# Mutating a nanobody against a DUF2917 domain

A tryptophan sits on a strand of the target, a DUF2917 domain-containing protein from Verrucomicrobiales, amid leucines and charged side chains. The binder is a nanobody of 116 residues. Nothing here has been made or assayed, so every structure and every effect on binding is a prediction.

Target sequence: MQTILPNSVLTRFFTKDRSRPQIRRTELSSRGLLTETFSKGGGITCVRGSLWITRNGQPEDILLRAGDRLTCGRRSGFVIEALEDAVVEVVC

Starting nanobody: EVQLVESGGGLVQAGGSLGLSCSASGLDFSRSLMGWYRQAPGKQREFVARIIRSRAPEYADTVKGRFTISRDNAKNTVYLQMNSLKPEDTAVYYCSSYRRFSAEYWGQGTLVTVSS

Numbering runs sequentially along each chain, without an antibody scheme. Each candidate is built on and compared with the template, the best design so far.

## P57Y

With P57Y in CDR2, the nanobody is expected to be a stronger binder. The proline only grazes target R65, and the tyrosine only grazes target L63, but neighboring binder A56 now rests against L63. Removing the rigid proline may let the loop settle closer. This candidate becomes the template.

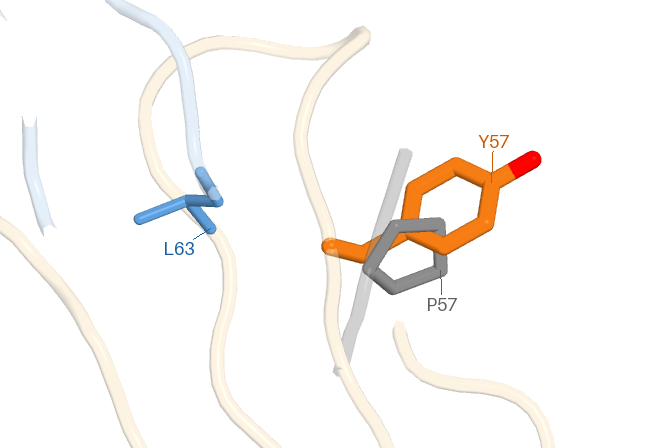
P57Y beside target L63, with the old side chain in gray, the new one in orange and target residues in blue. The close-ups each come from a single predicted structure, whose polar contacts are dashed; the text goes by what most predictions agree on, which may be fewer bonds.

## L33F + Y98N

This pair is expected to give a much weaker binder, with no reliable docked structure. In the template, binder L33 (CDR1) lies against target W52 and L83, while Y98 (CDR3) touches target R31 and W52 and hydrogen-bonds to E81. Phenylalanine may crowd the first site, or asparagine may leave the second underfilled.

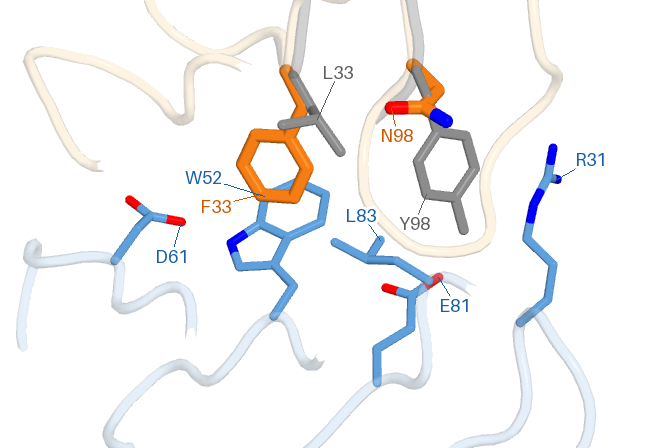
L33F + Y98N laid onto the template's pose, near target R31, W52, E81 and L83.

## R100T

A much weaker binder is expected from R100T in CDR3. The arginine hydrogen-bonds to target T54 and the W52 backbone, lies along V79 and forms a salt bridge with E81. Threonine lacks both the reach and the charge, which probably explains why no dependable pose emerges.

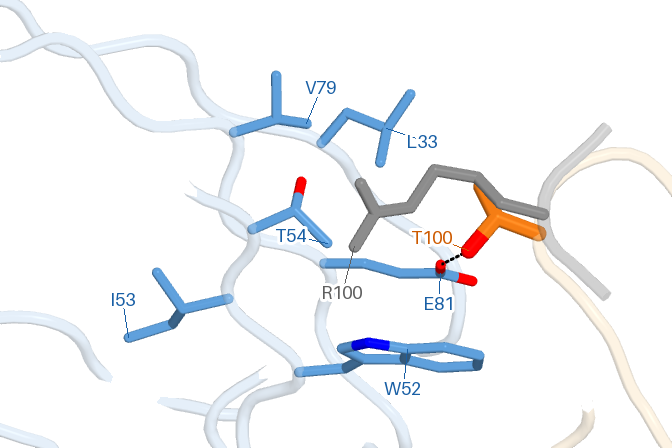
R100T near target W52, T54, V79 and E81.

## L33W + I52K

Together, L33W and I52K are expected to make a much weaker binder, and its placement is uncertain. Binder L33 and I52 (CDR2) both meet target W52, with I52 also touching D61 and L63. Lysine could in principle pair with D61, but it brings charge to a largely nonpolar patch, while tryptophan adds considerable bulk. Either might be responsible.

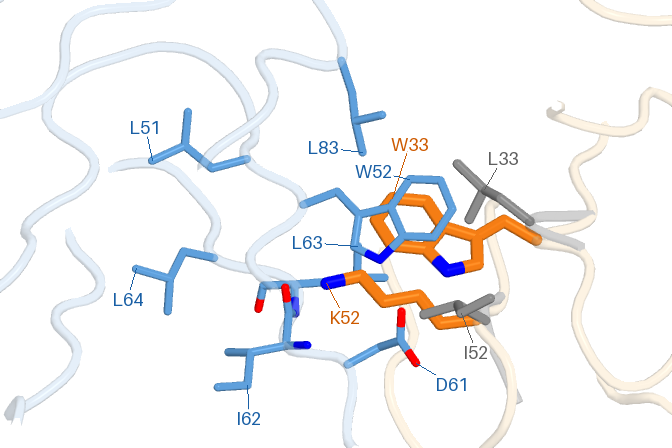
L33W + I52K laid onto the template's pose, around target W52, D61, L63 and L83.

## R50L + R100N

The candidate with R50L and R100N is expected to be a much weaker binder and finds no convincing pose. Binder R50 (CDR2) normally leans on target L83, a contact leucine might plausibly keep. Asparagine cannot reproduce the salt bridge from R100 to target E81, making it the likelier cause given the threonine result.

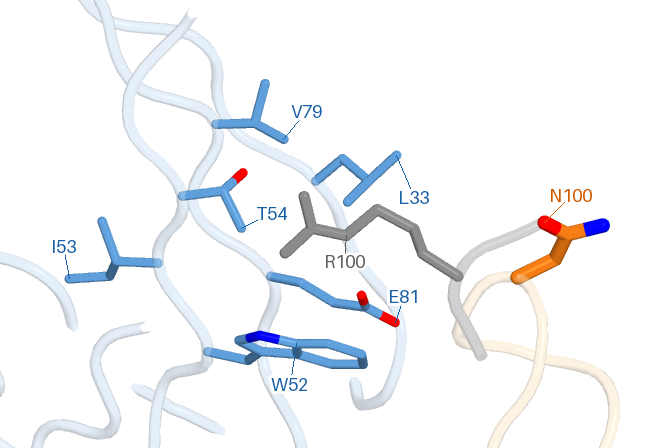
R100N laid onto the template's pose, near target W52, T54, V79 and E81.

## Y98F + E104Q

Y98F with E104Q, both in CDR3, is expected to yield a much weaker binder that cannot be placed with confidence. Phenylalanine lacks the hydroxyl that bonds to target E81, and glutamine lacks the charge that pairs with target R31. These small changes remove neighboring polar links at once, so their separate costs are unknown.

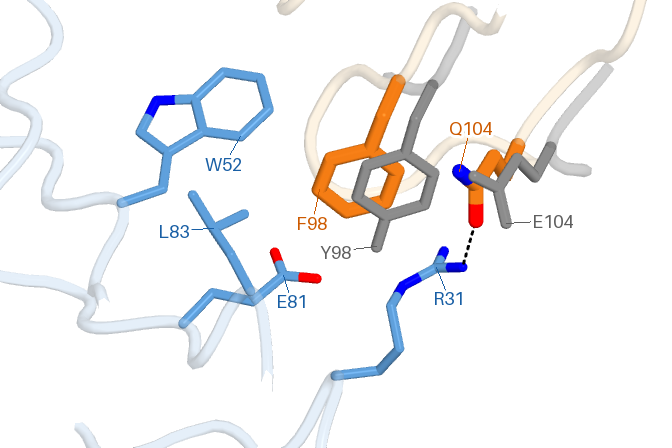
Y98F + E104Q near target R31, W52, E81 and L83.

## R50Y + A56M

A weaker binder is expected when R50Y and A56M are combined in CDR2. Both reach more of the target: Y50 adds L63 to its L83 contact, and M56 extends from L63 to D61 and I62. However, binder I52 loses target L63, and binder E58 loses its hydrogen bond to target S50. The larger side chains may be displacing useful neighbors.

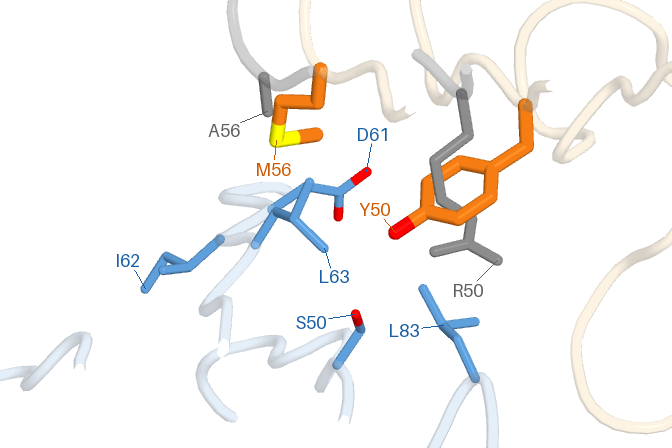
R50Y + A56M near target S50, D61, I62, L63 and L83.

## R100K

R100K is expected to make the nanobody a weaker binder. Lysine keeps the hydrogen bonds to target T54 and the W52 backbone and still touches E81, but the salt bridge and the V79 contact disappear. Positive charge alone seems insufficient; arginine's longer reach and broad guanidinium group probably span these partners better.

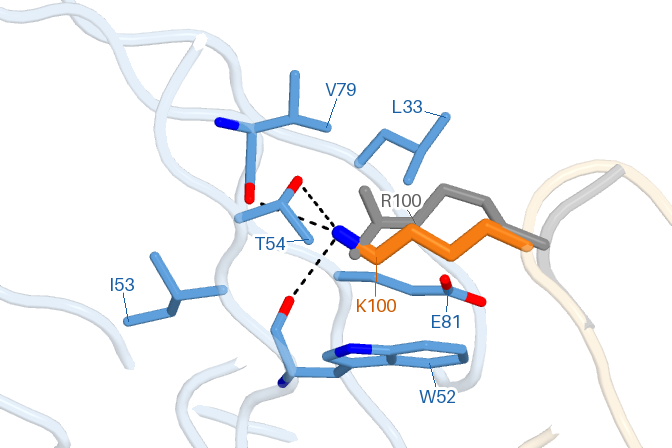
R100K near target W52, T54, V79 and E81.

## Y98L

With Y98L, the nanobody is expected to be about as strong a binder as the template. Leucine still lies against target R31 and W52 but gives up E81, including the hydrogen bond. In this setting, nonpolar contact appears to do the job without the ring or hydroxyl. The template keeps Y98.

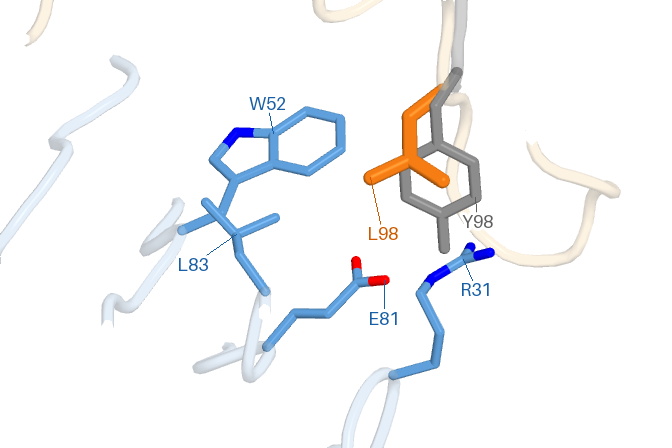
Y98L near target R31, W52, E81 and L83.

## R53Y + R55G

R53Y plus R55G in CDR2 is expected to produce a much stronger binder. R53 had a salt bridge to target D61 and a hydrogen bond to the P59 backbone, while R55 merely brushed E60. Now Y53 bonds to D61 through its backbone, and G55 has no lasting contact. Between them, binder S54 gains hydrogen bonds with D61, and binder I52 reaches target I62.

Glycine's flexibility may help the loop fit this acidic stretch, though neither mutation can be credited alone. Both enter the template.

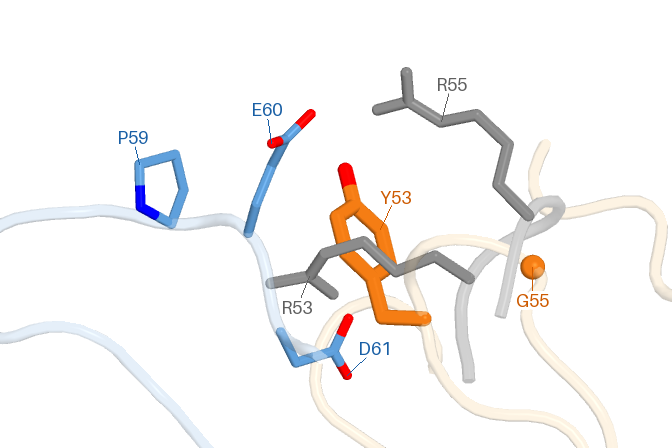
R53Y + R55G beside target P59, E60 and D61.

## R50S + E58G

Trimming CDR2 with R50S and E58G is expected to leave a weaker binder. Glycine removes a negative charge near target E84, but also the hydrogen bond to target S50 and the contact with R65. The new serine bonds to the backbone of target L83, and the whole pose shifts: binder L33 leaves target W52 and L83 for R31. The longer side chains may help hold the nanobody in position.

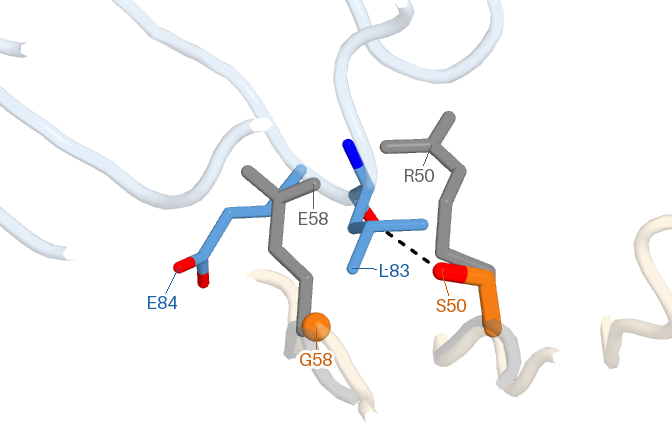
R50S + E58G near target L83 and E84, with the template laid onto the new pose.

## Y98M

A stronger binder is expected from Y98M. Methionine keeps target R31 and W52 and trades E81 for L83, suggesting that its flexible chain suits this nonpolar surface. Binder Y53 also settles against target W52 and D61 and bonds to the P59 backbone. The gain comes despite the loss of the salt bridge between binder E104 and target R31. M98 is carried forward.

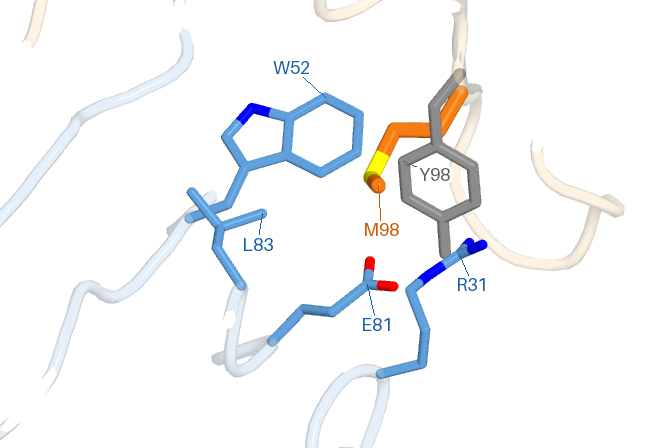
Y98M near target R31, W52, E81 and L83.

## R100M + A103W

Combining R100M and A103W in CDR3 is expected to give a much weaker binder, without a trustworthy pose. Methionine is long but cannot supply arginine's polar bonds to target W52, T54 and E81. Tryptophan adds bulk where alanine scarcely reached target R31. Losing arginine could be enough to explain the result.

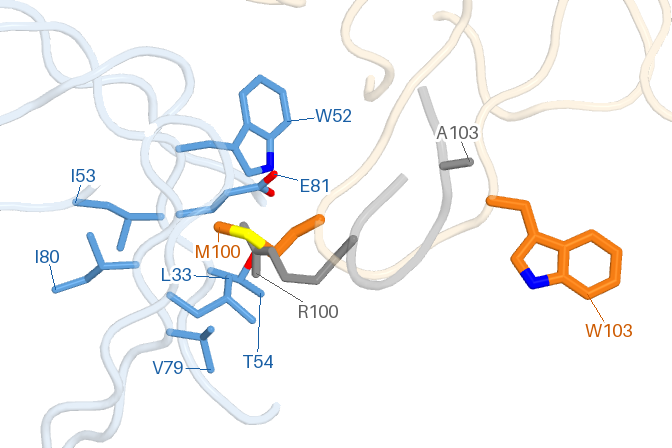
R100M + A103W near target W52, T54, V79 and E81.

## L33F + R50L

This candidate is expected to be a much weaker binder, with no well-defined docking. Binder L33 and R50 both rest on target L83, and L33 also meets W52. Both replacements are nonpolar, so the difficulty may be shape. Each has appeared in an earlier unfavorable pair, but neither has been tried alone.

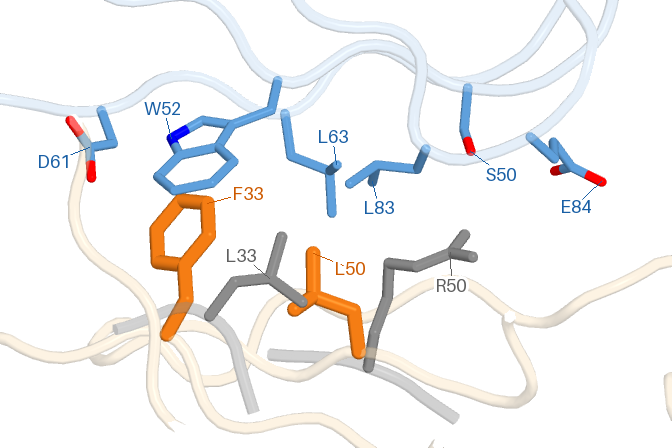
L33F + R50L near target W52, L63, L83 and E84.

## R100W

For R100W, the expectation is a much weaker binder that lacks a reliable pose. Tryptophan offers a broad surface and a hydrogen-bond donor, but no charge for target E81. Its rigid rings are probably also ill suited to arginine's path past target V79 and T54.

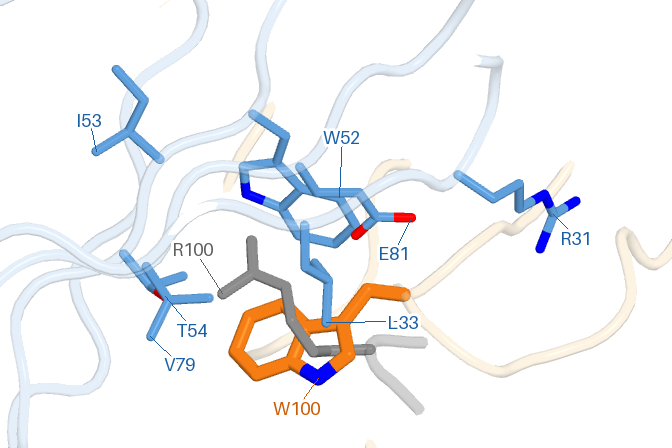
R100W near target W52, T54, V79 and E81.

## M98L

M98L is expected to make a much weaker binder, and no credible complex results. Methionine spans target R31, W52 and L83, which branched leucine may fail to do. Yet leucine matched tyrosine before R53Y + R55G, so its effect may depend on the surrounding design. The contacts do not explain the size of this loss.

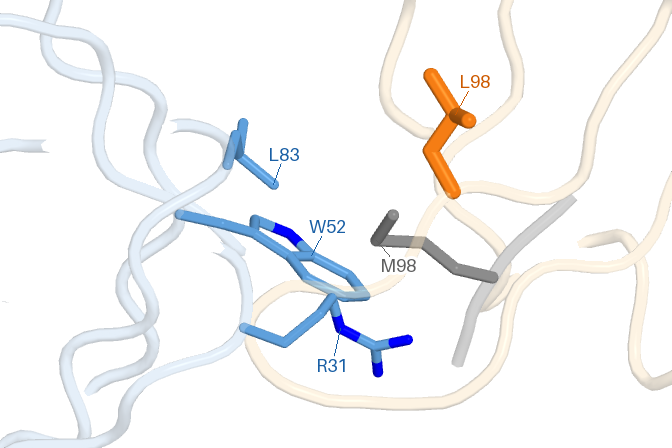
M98L laid onto the template's pose, near target R31, W52 and L83.

## S54N + F101Q

A much weaker binder is expected with S54N in CDR2 and F101Q in CDR3. Serine fits against target D61 and bonds through both backbone and side chain. Asparagine keeps only a bond to the D61 backbone, and binder Y53 loses its own backbone bond to that residue. Q101 still touches target L33, though with a less hydrophobic side chain. The disruption at D61 is the more visible change, but both mutations may contribute.

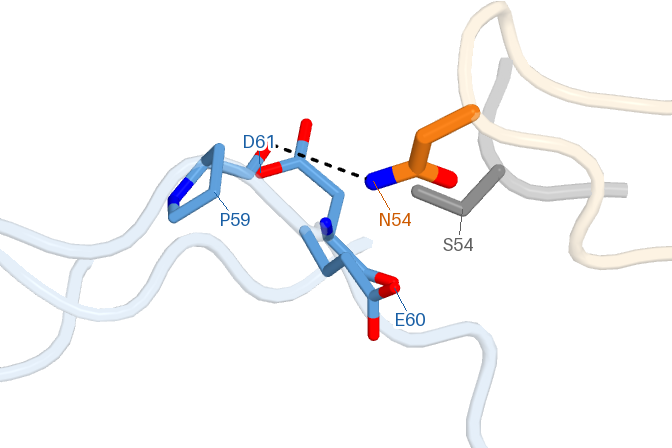
S54N beside target P59, E60 and D61.

## Y53R + R99E

Y53R together with R99E is expected to give a much weaker binder. Tyrosine lay against target W52 and D61, whereas the restored arginine only skims P59 and D61 and does not recover its original salt bridge. Binder I52 loses target W52, and S54 loses part of its hold on D61. In CDR3, E99 keeps the backbone bond to target R31, so the visible damage centers on CDR2, although an effect of the charge reversal cannot be excluded.

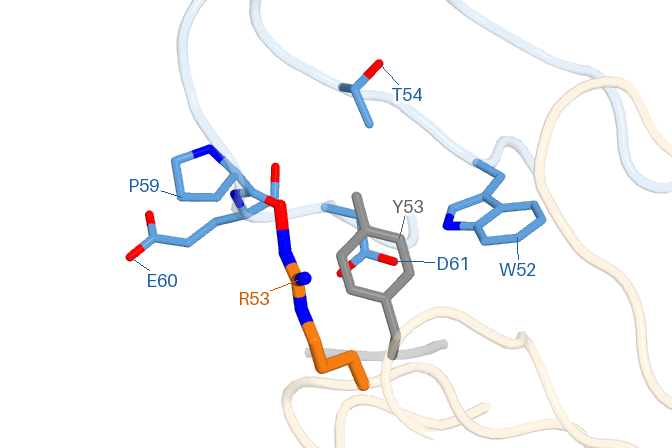
Y53R near target W52, P59, E60 and D61.

## The final design

The best design carries R53Y + R55G + P57Y + Y98M. It is expected to be a much stronger binder than the starting nanobody, and its interface is predicted with confidence.

Final nanobody: EVQLVESGGGLVQAGGSLGLSCSASGLDFSRSLMGWYRQAPGKQREFVARIIYSGAYEYADTVKGRFTISRDNAKNTVYLQMNSLKPEDTAVYYCSSMRRFSAEYWGQGTLVTVSS

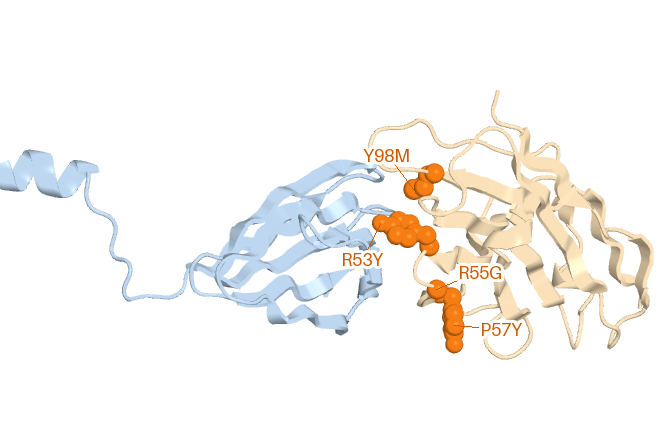
The final complex, with the target in pale blue, the binder in pale orange and side chains that differ from the start as orange spheres.

## What this target wants

The predictions favor arginine at binder position 100, linking target E81, T54 and the W52 backbone. Every candidate that replaces it is expected to be a weaker binder, even with lysine.

Around target W52, L63 and L83, they favor well-fitted nonpolar side chains: binder L33, I52 and M98. Methionine is the best residue tried at 98, while leucine there varies with context. Aromatic residues at 33 and lysine at 52 look best avoided, although that evidence comes only from pairs.

Along target P59 to D61, the preferred CDR2 has tyrosine at 53, a small hydrogen-bonding serine at 54 and glycine at 55, with tyrosine replacing proline at 57. This arrangement outranks the original arginine-rich loop despite the target's nearby negative charges. Binder R50 and E58 appear worth keeping to steady the pose. Overall, the predictions favor close fit and backbone hydrogen bonds, and warn against adding bulk that displaces existing contacts.